User: My target is TonB, an energy transducer from an unclassified Roseomonas, possibly just one domain of it.

Target: SSLTGGAPGEVPALAAGAGTALGAVVPARPSSGVSNPSPEYPQASRIRGEQGRVTLLVQVDAGGRVLDLSVLGSSGHAALDDSAARTVRRWRFEPATQDGRPVFSTVTVGITFRLEQDGFAPRR

Starting minibinder, 89 residues: SEEEWERRQDRVVERAFEKLWRNLERAYSRAPKDEEVQRLFRELEERMKRLIRLLQREPLGEPSEEARAGLEEFERRFLEFMRLVRRLA

Here is the predicted structure of the unmutated complex.
Amino acid sequence: SSLTGGAPGEVPALAAGAGTALGAVVPARPSSGVSNPSPEYPQASRIRGEQGRVTLLVQVDAGGRVLDLSVLGSSGHAALDDSAARTVRRWRFEPATQDGRPVFSTVTVGITFRLEQDGFAPRR
Amino acid sequence: SEEEWERRQDRVVERAFEKLWRNLERAYSRAPKDEEVQRLFRELEERMKRLIRLLQREPLGEPSEEARAGLEEFERRFLEFMRLVRRLA
Repeated sequence: SSLTGGAPGEVPALAAGAGTALGAVVPARPSSGVSNPSPEYPQASRIRGEQGRVTLLVQVDAGGRVLDLSVLGSSGHAALDDSAARTVRRWRFEPATQDGRPVFSTVTVGITFRLEQDGFAPRR
Repeated sequence: SEEEWERRQDRVVERAFEKLWRNLERAYSRAPKDEEVQRLFRELEERMKRLIRLLQREPLGEPSEEARAGLEEFERRFLEFMRLVRRLA
């Protein structure tokens, strides 16, 4: 659709931002109201000293469930990537809403695996 | 070789967008024909191609600021496309 010509507002278009045609869109995000566990650090990876960050492209349906996901940015280690993907696939999300209605959307999720003091790298 | 490409994640990036694209194609095929829907769909395709090339050239792990901005804009346009399809349905 054409973007209505209203000036964008800081809050989703209380006045002019609604005119961006996207003023009522709230992006999807991981739900805080349920258990979304952090991925386990694979023991073999811990022993081998493997670290890195996995970026996942997650497709979230209107019910807040993961419809599909893919590794968008690998940590460089398959075991870390697999752990992140398996875990995030079970997560629940607050779905994106558009005009107050939940809709299918995409979101990126980053998981960091770092071996510093306790050998566990919680995600952001 | 293809194995080298897979080790450098080129195929992972391509597969990530192929899955998303198939979902978008299904939504598009079910939508009423509409000129704006078609234009947005083509725009999403062009943005996807650009993102794939950008991400394939980047270091592993964290997307660059350019890639992140492109992903954010792709997501906004994707939501605009889905809103229009929903309106016309």

Where does it sit?

Expert: Mainly on the target's strands, around T55, Q59, V71, L72 and T106, and on neighboring loops, including F104. None of these binders has been made or tested; structures and outcomes alike are computed.

User: Binder V12, in helix 1, rests on target V71. Could V12Y tighten the hold?

Expert: Yes, a tighter hold is predicted, making this the incumbent. The binder shifts, and tyrosine touches both V71 and S74 on the target, probably covering surface that valine cannot reach.

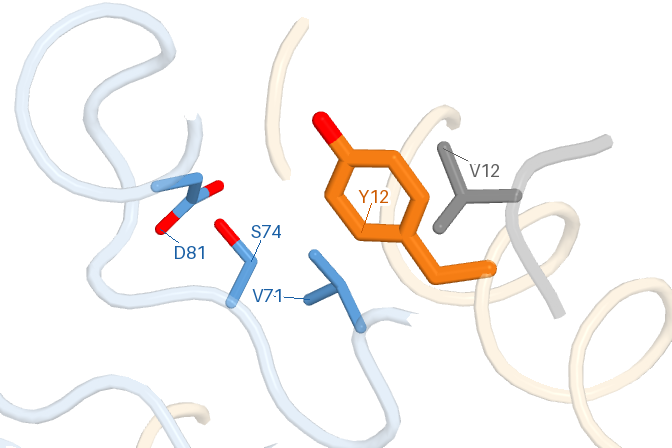
V12Y near target V71, S74 and D81, with the old side chain gray, the new one orange and target residues blue. In every panel, a dashed line is a polar contact in that particular model; the text counts only contacts that most of the models share.

User: In binder helix 2, L54 has no lasting target contact and L55 meets target L72. The following loop's L60 grazes target S74 and G76. Is L54M+L55V+L60H an upgrade?

Expert: Yes, a predicted upgrade, and all three carry forward. V55 keeps L72, H60 grazes S74, and binder E75 gains a hydrogen bond to target T106's backbone. This mutant alone cannot apportion the credit.

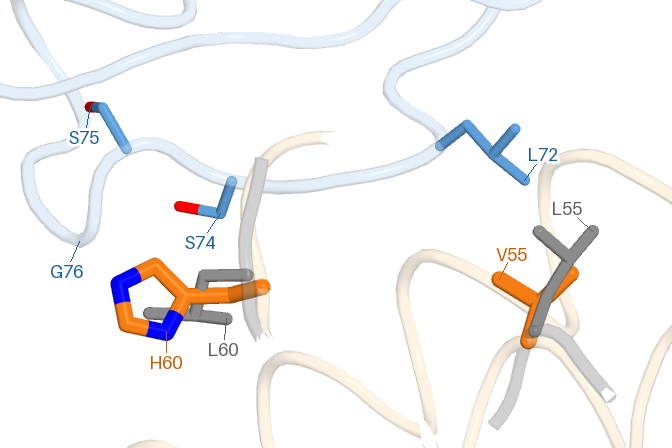
L55V and L60H near target L72, S74, S75 and G76.

User: Binder F17 lies against target L72. In helix 3, L71 brushes target L57 and T108, while R86 has no stable contact. Would dropping F17Y+L71F+R86K from the panel mean missing a better binder?

Expert: No, drop it; predicted binding declines sharply. No reliable pose emerges, so I cannot single out a swap.

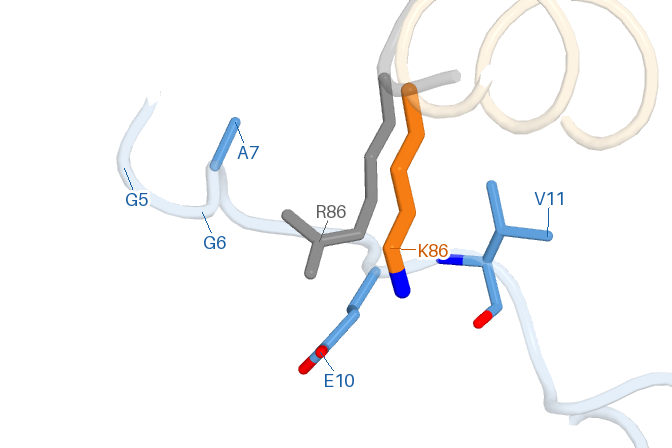
R86K overlaid on the incumbent's pose, near target G5, G6, A7, E10 and V11.

User: Binder K19 forms a salt bridge with target D68 and hydrogen-bonds to L69's backbone. Binder N23 hydrogen-bonds to target Q59. Would K19I+N23D compromise the hold?

Expert: Yes, severely in the prediction, which finds no convincing pose. Isoleucine cannot make lysine's polar bonds, and aspartate adds negative charge near D68. Either could be responsible.

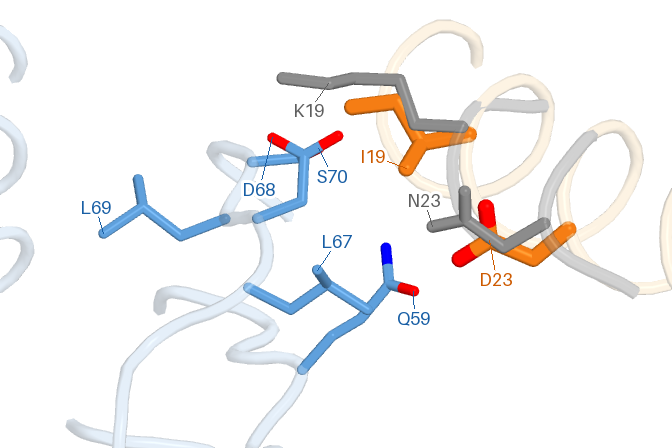
K19I+N23D overlaid on the incumbent's pose, near target Q59, D68 and L69.

User: Neither R76 nor R86 in binder helix 3 steadily touches the target. I'm deciding whether to order R76Q+R86N. Better or worse than the incumbent?

Expert: Worse; predicted binding drops. Neither replacement finds a partner, and a shift separates binder L20 from target T106. Losing two positive charges may matter, but the contacts leave the cause unclear.

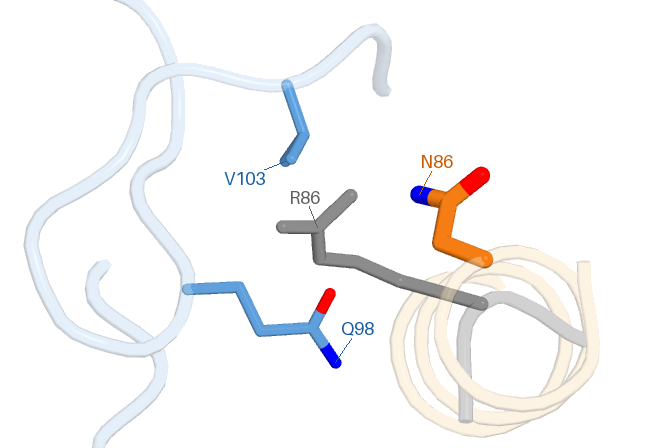
R86N near target Q98 and V103, with the old binder overlaid on the new pose.

User: Binder loop residue G61 hydrogen-bonds through its backbone to target T55, and binder L71 skims target L57 and T108. True or false: G61A+L71M changes binding very little.

Expert: True, as modelled, so the incumbent stays. Alanine keeps the bond and touches target R53, while methionine skims the same pair. Gains and losses elsewhere appear to cancel.

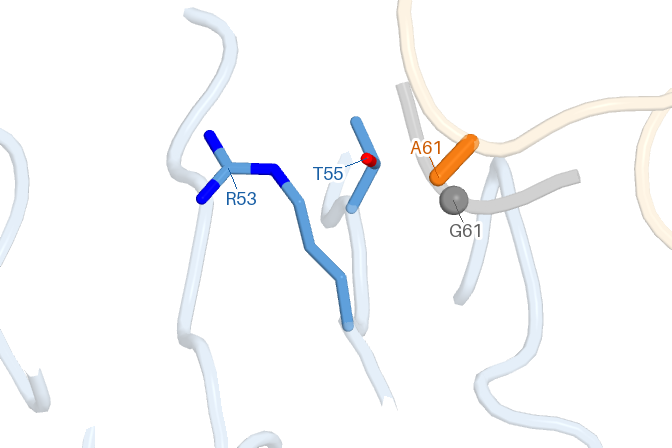
G61A near target R53 and T55.

User: Binder H60 only grazes target S74. Could reverting it with H60L tighten the hold?

Expert: No, a looser hold is expected. Leucine makes no steady contact, the pose moves, and binder E75 loses its bond to target T106's backbone. Histidine probably contributed to the earlier triple swap's gain, perhaps by positioning the loop.

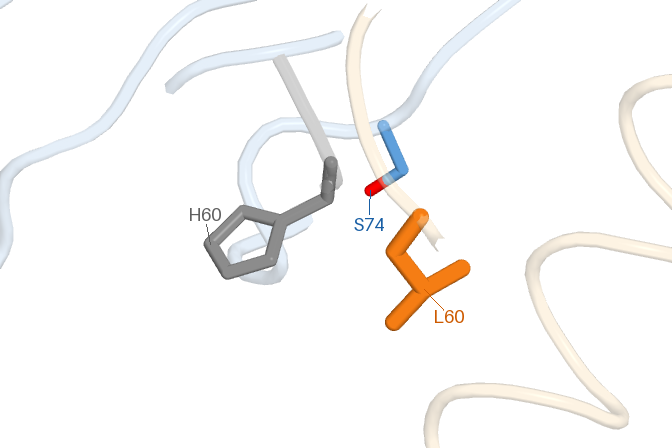
H60L near target S74.

User: Binder E75, in helix 3, presses against target T106 and hydrogen-bonds to its side chain and backbone. Is E75S an upgrade?

Expert: Yes, a computed upgrade and the new incumbent. Serine keeps both bonds and touches target S105. As the pose adjusts, binder F17 reaches target L57 and binder P63 reaches T108. A shorter polar side chain may let the helix settle closer.

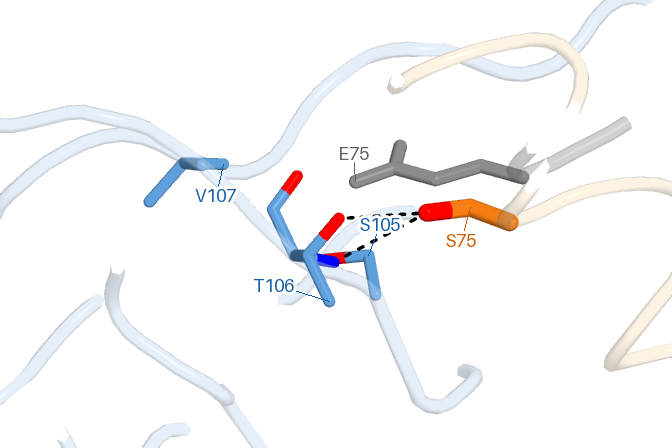
E75S near target S105, T106 and V107.

User: Binder Q9, in helix 1, touches target S74 and hydrogen-bonds to its backbone. Would skipping Q9R mean missing a better binder?

Expert: No; predicted binding falls steeply. Arginine loses both contacts, and the shift puts binder R68 near target R53, a like charge. Glutamine's shorter, neutral side chain seems better suited to that backbone.

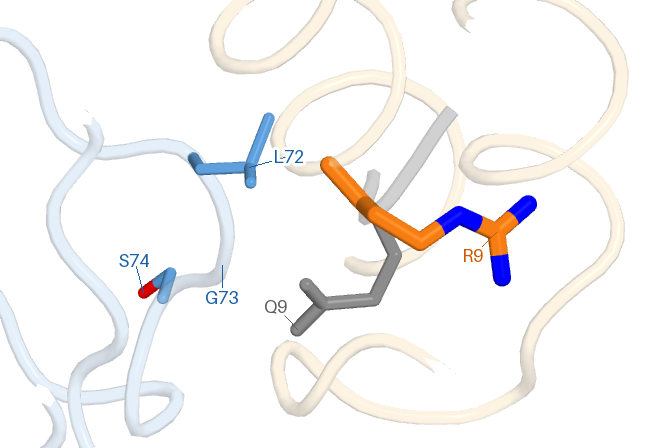
Q9R near target L72, G73 and S74.

User: Binder F78, in helix 3, leans on target F104. Would F78I compromise the hold?

Expert: Yes, the model expects so. Isoleucine still meets F104, but the binder moves and its L71 leaves target L57. A flat aromatic ring may seat the helix better than a branched side chain.

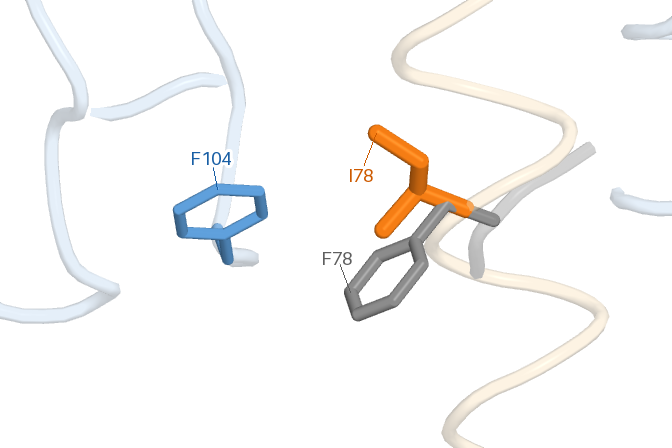
F78I near target F104, with the old binder overlaid on the new pose.

User: Binder L71 now sits against target L57. Before I order L71H, is it better or worse than the incumbent?

Expert: Much worse, by prediction. Histidine only brushes target L14, binder P63 leaves target T55 and T108, and binder S75 loses its bond to T106's backbone. A polar ring probably suits this greasy spot poorly.

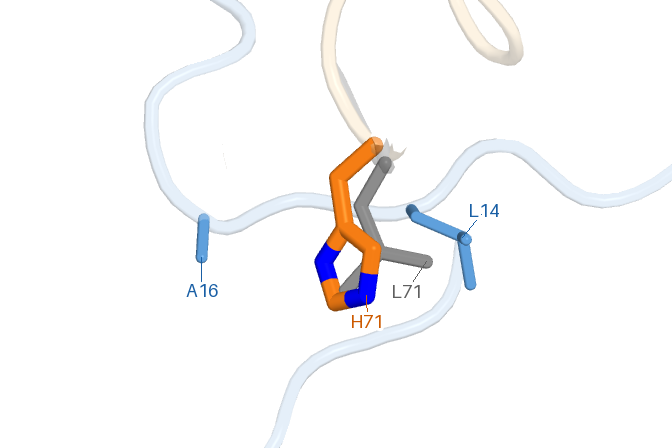
L71H near target L14 and A16, with the old binder overlaid on the new pose.

User: Binder F17 covers target L57 and L72. True or false: F17Y alone changes binding very little.

Expert: False; modelled binding deteriorates greatly. Tyrosine touches both leucines, but the pose shifts and binder L71 loses target L57. Burying a hydroxyl among hydrocarbon side chains may be costly.

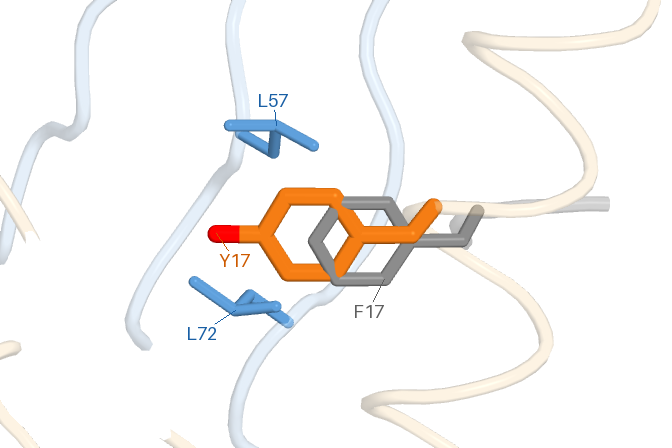
F17Y near target L57 and L72.

User: Besides F17 on those leucines, binder L79 contacts target V103 and F104, and binder R83 grazes target Q98. Could F17Y+L79F+R83K tighten the hold?

Expert: No, the predicted hold loosens. Y17 keeps both leucines, F79 trades F104 for Q98, and K83 has no lasting contact. The decline is milder than with F17Y alone, so the helix 3 swaps may partly compensate.

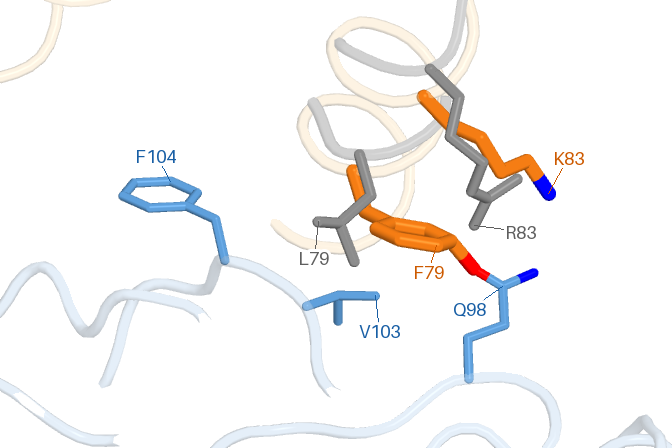
L79F and R83K near target Q98, V103 and F104.

User: Binder E35, in helix 2, has no regular target contact. Is E35P an upgrade?

Expert: No, more of a predicted sidegrade, and it is not kept. The pose shifts, but proline makes no contact either.

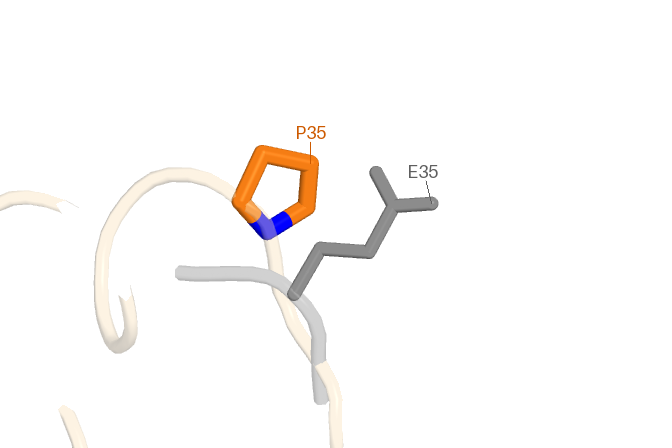
E35P, with no target residue close enough to draw.

User: Binder S29, in the loop before helix 2, likewise lacks target contact. Would dropping S29P+E35P mean missing a better binder?

Expert: Yes, keep it; predicted binding improves greatly, and it becomes the incumbent. The binder adopts a different pose, though neither proline touches the target. Since E35P alone does little, S29P appears necessary, by itself or in partnership. Proline restricts the backbone and may reshape the helical bundle.

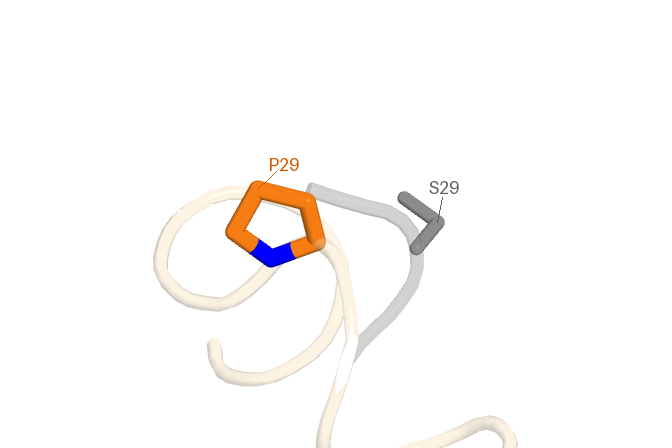
S29P, with no target residue close enough to draw.

User: In this pose, binder L71 contacts target T108, while binder R86 hydrogen-bonds to target Q98 and lies on V103. Would L71Y+R86Q compromise the hold?

Expert: Unlikely; the computed hold stays similar, and the incumbent stands. Tyrosine keeps T108, while glutamine only brushes Q98 and V103. Binder helix 2 loses contacts with target R53 and T55, but the following loop gains some with G52 and R53, perhaps compensating.

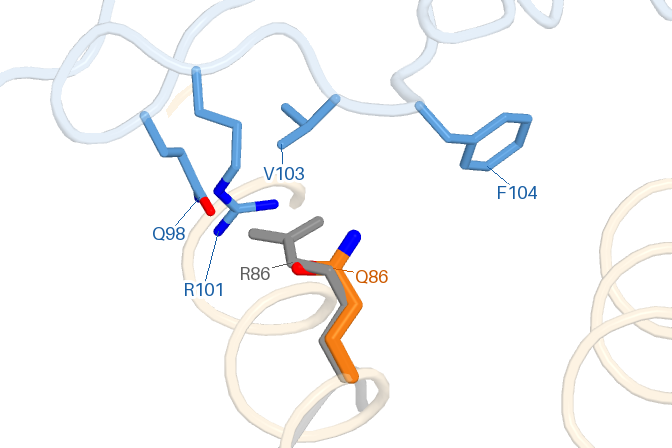
R86Q near target Q98, R101, V103 and F104.

User: Which design comes out best, and what does this target want?

Expert: V12Y+S29P+E35P+L54M+L55V+L60H+E75S is predicted to bind far better than the start, with a confidently modelled interface.

Final sequence: SEEEWERRQDRYVERAFEKLWRNLERAYPRAPKDPEVQRLFRELEERMKRLIRMVQREPHGEPSEEARAGLEEFSRRFLEFMRLVRRLA

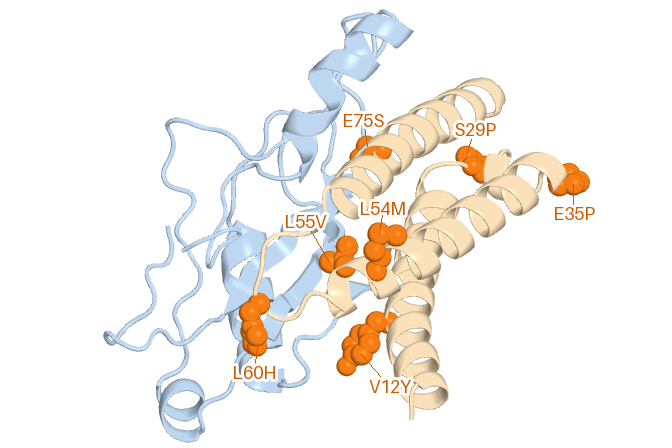
The final complex, with the target pale blue, the binder pale orange and side chains differing from the start as orange spheres.

The predictions favor hydrophobic coverage: binder Y12 on target V71, F17 on L57, and L20 and F78 on F104. In the final pose, binder V13, M48 and I52 cover target L72, and binder L71 meets T108.

Polar contacts frame that patch. Binder K19 and N23 engage target D68 and Q59, binder Q56 and the following loop's backbone bond to target R53, and binder R83 and R86 reach target D99 and Q98. The predictions also favor histidine at binder 60, small polar serine at 75, and the proline pair at 29 and 35, none of which has a major target contact in the final pose.

They disfavor tyrosine at binder 17, histidine at 71, arginine at 9, isoleucine at 78, K19I+N23D and R76Q+R86N, although all of these are assessed in poses that precede the proline pair.